# Editing a nanobody against a bacterial GIY-YIG domain protein

The target, a bacterial GIY-YIG domain-containing protein: MRVGITVYVLRSKLTGKRYVGITNDLPRRLREHQSKASKAGQLLGEFEVLRQEHFASHEAARSREKFLKSGQGRKWLDEQYGTGPARGG

The starting binder, a nanobody (VHH): QVKLEESGGGSVQAGGSLRLSCAASGHTYGLPTMGWFRQVPGKEREGVARITTGVDIKWYADSVRDRFTISQDNAKNTVYLQMNSLKLEDTAIYYCTLQNLLVAPGKPPEYVWGQGTQVTVSS

Backbone model:
Amino acid sequence: MRVGITVYVLRSKLTGKRYVGITNDLPRRLREHQSKASKAGQLLGEFEVLRQEHFASHEAARSREKFLKSGQGRKWLDEQYGTGPARGG
Amino acid sequence: QVKLEESGGGSVQAGGSLRLSCAASGHTYGLPTMGWFRQVPGKEREGVARITTGVDIKWYADSVRDRFTISQDNAKNTVYLQMNSLKLEDTAIYYCTLQNLLVAPGKPPEYVWGQGTQVTVSS
Repeated sequence: MRVGITVYVLRSKLTGKRYVGITNDLPRRLREHQSKASKAGQLLGEFEVLRQEHFASHEAARSREKFLKSGQGRKWLDEQYGTGPARGG
Repeated sequence: QVKLEESGGGSVQAGGSLRLSCAASGHTYGLPTMGWFRQVPGKEREGVARITTGVDIKWYADSVRDRFTISQDNAKNTVYLQMNSLKLEDTAIYYCTLQNLLVAPGKPPEYVWGQGTQVTVSS
């Protein structure tokens, strides 16, 4: 069975910095970050998951990932997650 | 549409314990995050604890770390907040929340809120 591609967004509890990643197995990737088996996990420390988006193709997922890492994507993420329960606090 | 059923609140003396429960009914998608916010009248709501279900990633406010433990029973779509060593300042209305983390590209995040459960800690 083929699993789709996920674009996901994390936020460090300590620094508030966000991380955008792409994976075909989000639970595994999150555990890698949590256990500090990845550079991103090491830099994040404790983190929360803000968002995941599913895509049927790697090309579409990659395009979305690039947008979220761009200046416009960061502004959009600030608008969605900058305050309140969905926006750091 | 998701509905949250809360239970477990009440009154307790300082130093005591309470356990809150929150059961989600309806469909949840992806790896939802469930947890609690609390509000003291006249103050802003503050996050207490959250858990990203399925992967067991937990977050705690500094004020409750090491005293509160959030946990999950995925078979029942239920999360629990064990509150130990309760202090007077823990008195608040506790609201269960659920956030579906799987969101269509471009759509804003959505939260579901429970009705709230009073927790009162007395001397």

The site spans target strand residues F47 to F55, neighbouring loop residues K13 and E46, and helical patches around L30, R64 and Y81. The binder's CDR3 pairs with the strand through backbone hydrogen bonds, while CDR2 faces L30, F47 and K13. Numbering is sequential along each chain, not by an antibody scheme. All structures and binding changes here are computed predictions, not laboratory observations.

## Y to H at position 111

What does Y to H at position 111 do to binding? Nothing notable; predicted binding holds steady. This CDR3 tyrosine rests against the target's A86, whereas histidine finds no lasting partner. That contact appears dispensable, and Y111 stays.

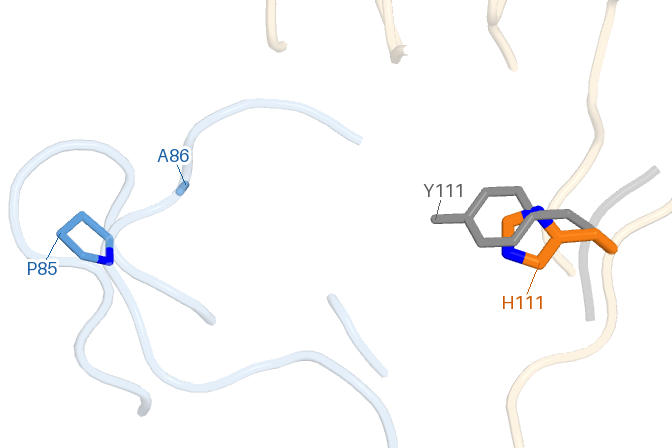
Y to H at position 111 near target P85 and A86, with the old side chain gray, the new one orange and target residues blue. These views use one predicted model apiece and draw its polar contacts as dashes; the text follows the consensus of the predictions, so the two can differ.

## A to S at position 104

Good or bad for binding: A to S at position 104? Neither, the model predicts. Both residues hydrogen-bond to the target's R51 through their backbone, and serine's hydroxyl adds no contact. A104 remains.

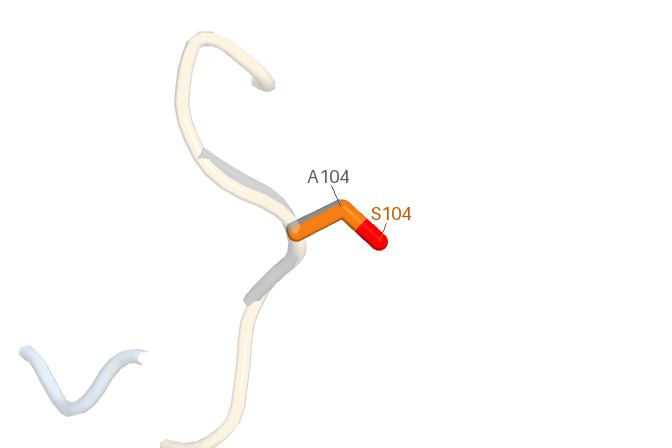
A to S at position 104, with no target residue near enough to draw.

## K to E at position 107

After K to E at position 107, how well does this binder bind? Better than before, by prediction, and this variant becomes the best design so far. The CDR3 residue keeps its backbone hydrogen bond to the target's R51. A negative charge plausibly suits that arginine better than a positive one, although no salt bridge appears. The binder's L31 also gains a backbone hydrogen bond to target Q52, but it did so in the H111 variant without overall benefit.

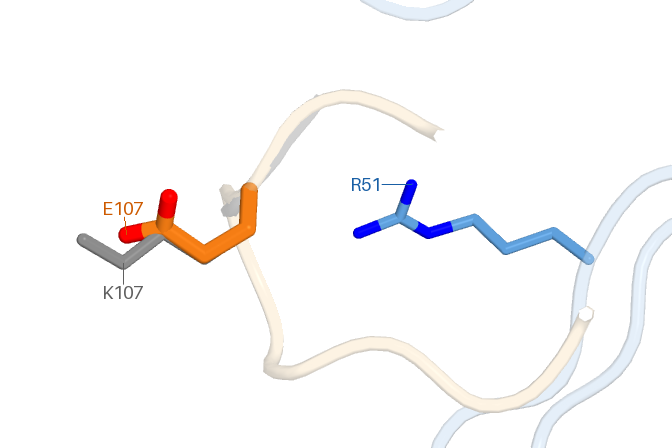
K to E at position 107, beside target R51.

## L to T at position 102

Would adopting L to T at position 102 improve on the best design so far? No, it is a predicted setback. Leucine in CDR3 lies across the target's Q52, E53 and H54. Threonine hydrogen-bonds to Q52 and still meets H54, but loses E53, and the binder's neighbouring L101 leaves target L50. Broad coverage of the strand seems worth more than one new polar bond.

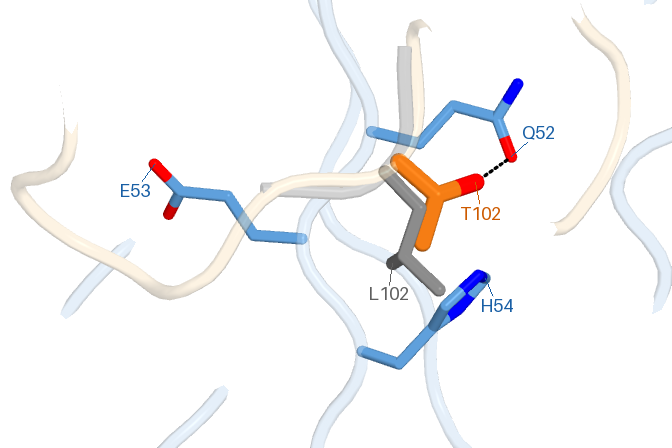
L to T at position 102, with target Q52, E53 and H54.

## P to G at position 105

What does P to G at position 105 do to binding? It weakens predicted binding. The proline ring nestles against the target's E53, F55 and R64, and glycine holds none of them. Farther away, the salt bridge from binder R65 to target E46 disappears. Proline probably supplies both a packing surface and stiffness for CDR3.

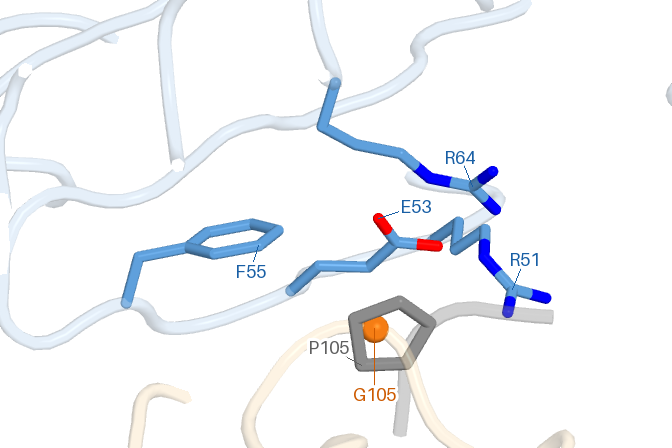
P to G at position 105, with target R51, E53, F55 and R64.

## G to I at position 106

Good or bad for binding: G to I at position 106? Bad, in the model. Glycine only grazes the target's R51, E53, R64 and W76, and isoleucine makes no stable contact. Meanwhile the binder's L101 loses its packing against target V49 and L50 and its backbone bond to Q52. A branched side chain may distort the loop that keeps CDR3 on the strand.

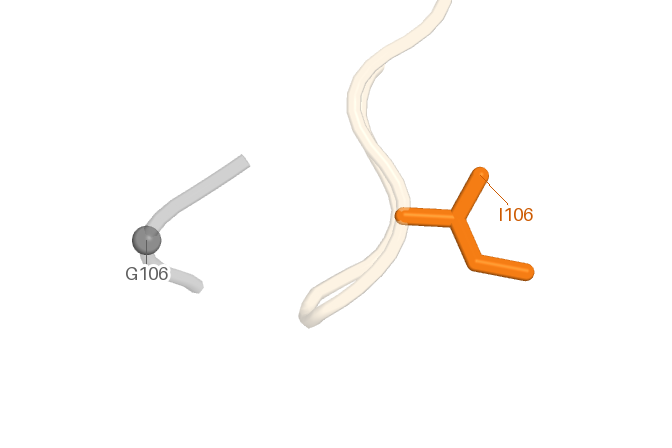
G to I at position 106, with the old binder superposed on the new pose and no target residue near enough to draw.

## T to F at position 52

After T to F at position 52, how well does this binder bind? Less well than before, the prediction says. This CDR2 threonine touches the target's V49, and phenylalanine reaches L30 as well. However, binder L31 loses target L26, and binder G54 loses a backbone hydrogen bond to target R31. The ring may be too bulky to fit without displacing its neighbours.

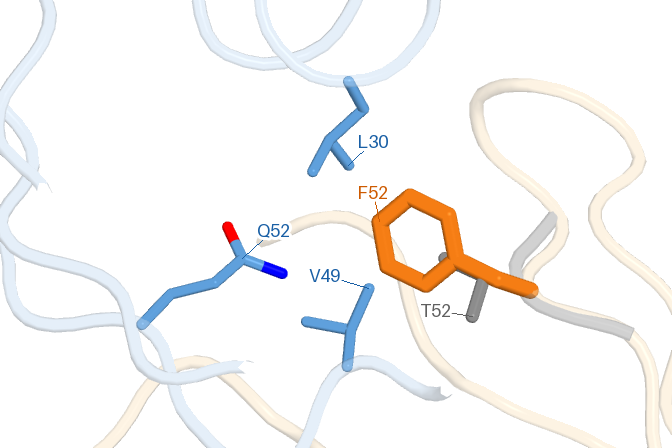
T to F at position 52, with target L30, V49 and Q52.

## W to D at position 59

Would adopting W to D at position 59 improve on the best design so far? No, the computed result is a step back. This CDR2 tryptophan leans on the target's K13. Aspartate keeps that contact and adds a salt bridge to it, but also sits near the like-charged target E48, and binder R65 loses its salt bridge to target E46. The new charge seems to cost more than it earns.

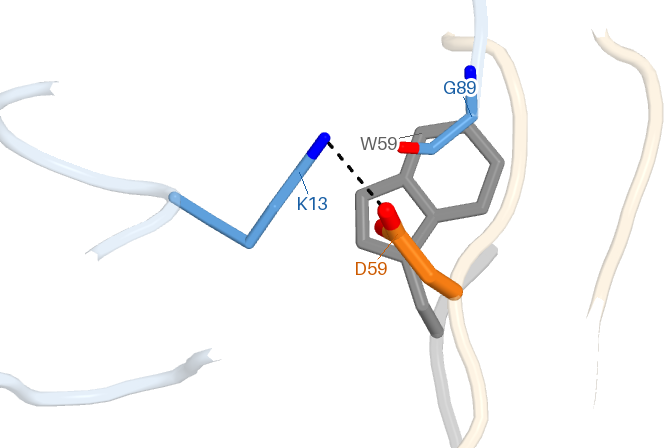
W to D at position 59, with target K13 and G89.

## V to E at position 55

What does V to E at position 55 do to binding? It sharply weakens predicted binding. This CDR2 valine sits against the target's nonpolar P27 and L30. With glutamate, the binder cannot be placed reliably, so its new contacts are unknown. A likely cause is the cost of pressing a charge against a greasy patch.

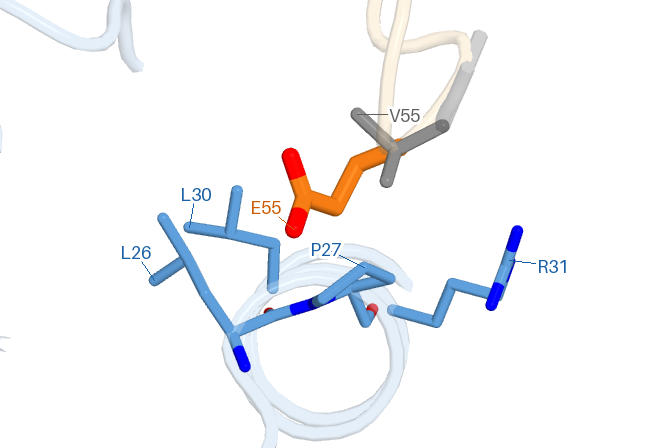
V to E at position 55, with the variant overlaid on the earlier design's pose beside target L26, P27, L30 and R31.

## I to F at position 57

Good or bad for binding: I to F at position 57? Bad, according to the prediction. Isoleucine spans the target's L30 and F47, while phenylalanine keeps F47 but trades L30 for the polar Q34. Binder T52 also loses target V49. The compact aliphatic side chain appears to fit this nonpolar patch better.

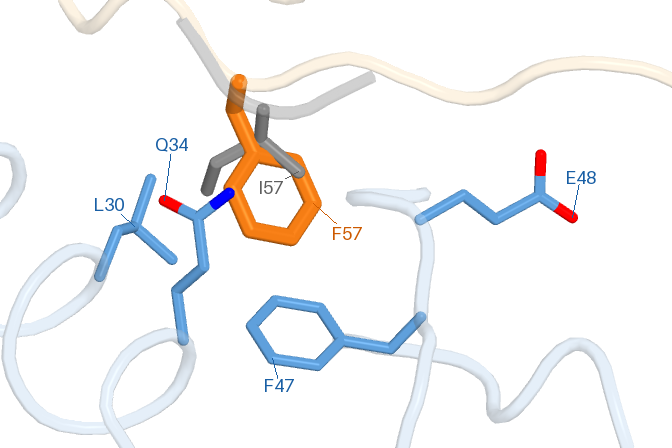
I to F at position 57, with target L30, Q34, F47 and E48.

## W to F at position 59

After W to F at position 59, how well does this binder bind? About as well as before, in the model. Phenylalanine keeps tryptophan's contact with the target's K13 and adds E48, while binder Y60 gains a backbone hydrogen bond to K13. These additions bring no clear advantage, so the edit is not kept.

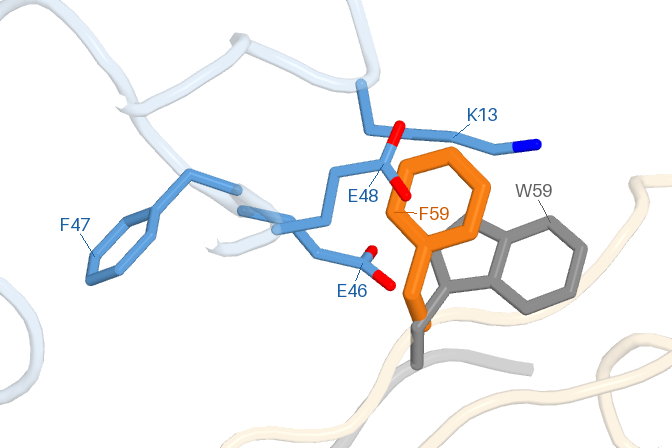
W to F at position 59, with target K13, E46, F47 and E48.

## W to L at position 59

Would adopting W to L at position 59 improve on the best design so far? Yes, it is a predicted improvement, and L59 joins E107. Where tryptophan meets only the target's K13, leucine also fits against E46, F47 and E48. Binder Y60 again bonds to K13, but phenylalanine allowed that too, so the wider packing is the likelier explanation. Charged side chains have nonpolar stems that leucine can rest on.

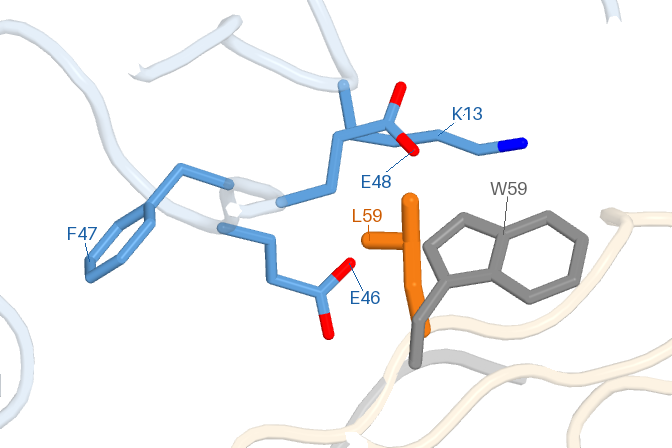
W to L at position 59, with target K13, E46, F47 and E48.

## L to G at position 31

What does L to G at position 31 do to binding? Little; predicted binding is about level. This CDR1 leucine touches the target's L26 and P27, and glycine gives up both. That packing seems to contribute little, but with nothing gained, L31 stays.

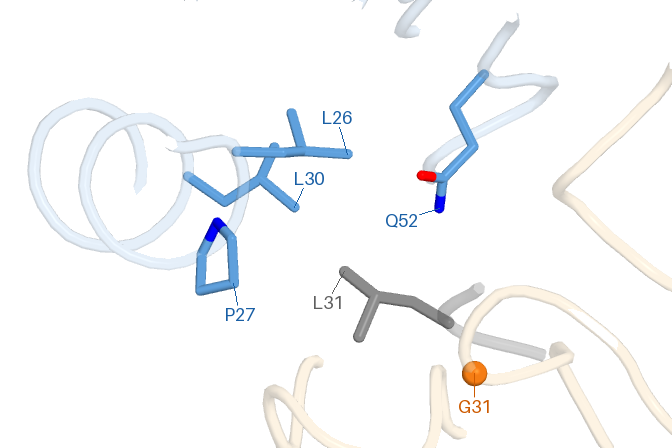
L to G at position 31, with target L26, P27, L30 and Q52.

## Y to S at position 29

Good or bad for binding: Y to S at position 29? Neither, as computed. This CDR1 position has no persistent target contact with either residue, which may explain its tolerance. Y29 is retained.

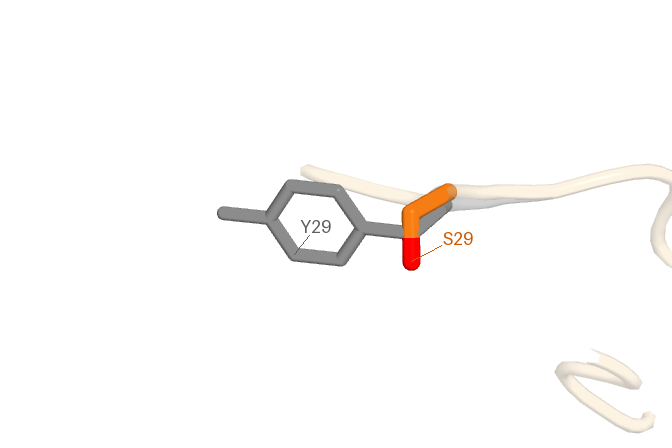
Y to S at position 29, with no target residue near enough to draw.

## L to K at position 59

After L to K at position 59, how well does this binder bind? Far less well, the model predicts. Lysine forms a salt bridge with the target's E48, but gives up leucine's packing on E46 and F47 and brings a positive charge against K13. Binder Y60 loses its bond to K13, and binder R65 its bridge to E46. Together with the aspartate variant, this suggests that either charge is a poor match for a surface carrying both.

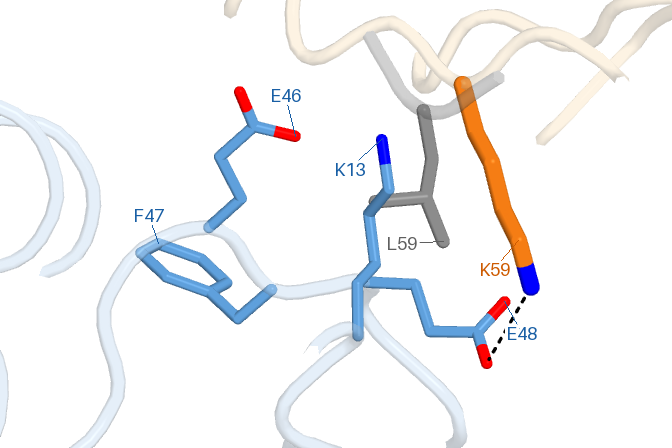
L to K at position 59, with target K13, E46, F47 and E48.

## P to I at position 32

Would adopting P to I at position 32 improve on the best design so far? Yes, predicted binding improves, and the edit is kept. Neither residue at this CDR1 position holds a target contact. Elsewhere, binder L31 regains a backbone hydrogen bond to target Q52 and binder D62 forms a salt bridge with target K13, while binder G54 and L101 each lose a contact. These mixed shifts do not settle the cause; replacing proline may let the loop adjust.

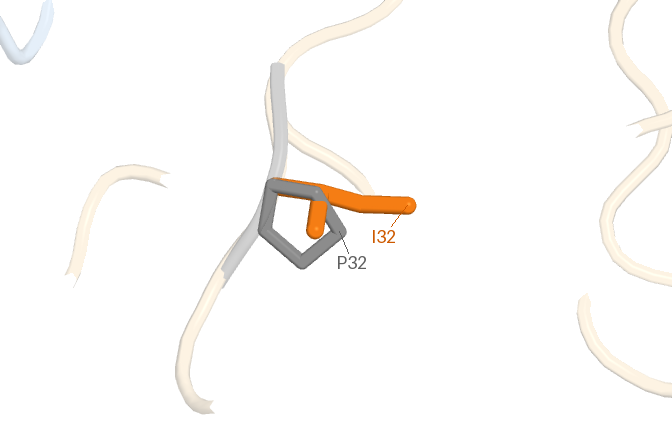
P to I at position 32, with no target residue near enough to draw.

## The resulting design and what the target wants

The best design overall combines K to E at position 107, W to L at position 59 and P to I at position 32. It is predicted to bind far better than the start, with a confidently modelled interface.

Its sequence: QVKLEESGGGSVQAGGSLRLSCAASGHTYGLITMGWFRQVPGKEREGVARITTGVDIKLYADSVRDRFTISQDNAKNTVYLQMNSLKLEDTAIYYCTLQNLLVAPGEPPEYVWGQGTQVTVSS

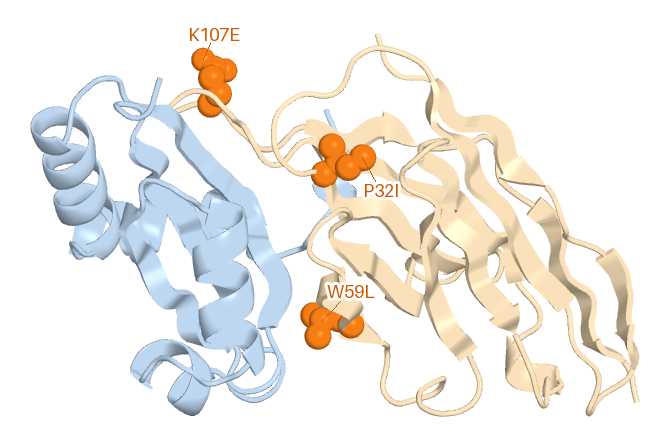
The final complex, with the target pale blue, the binder pale orange and side chains that differ from the start as orange spheres.

The predictions favor a CDR3 that holds the target strand through its backbone, with binder L101 and V103 bonded to Q52, and A104 and E107 to R51. That loop does best with leucine covering the strand at 102, proline against target F55 at 105, glycine at 106 and glutamate rather than lysine at 107.

In CDR2, they favor a small residue at 52 and aliphatic side chains at 55, 57 and 59, facing the target's P27, L30, F47 and K13. Binder R50, D62 and R65 supply the modelled salt bridges, to target E48, K13 and E46 respectively. In CDR1, isoleucine is preferred to proline at 32, apparently for indirect reasons, while positions 29 and 31, like 104 and 111 in CDR3, tolerate the edits tried.

The predictions argue against phenylalanine at 52 or 57, bulk at 106, trimming 102 or 105, glutamate at 55, and either charge at 59, even when it offers a new salt bridge.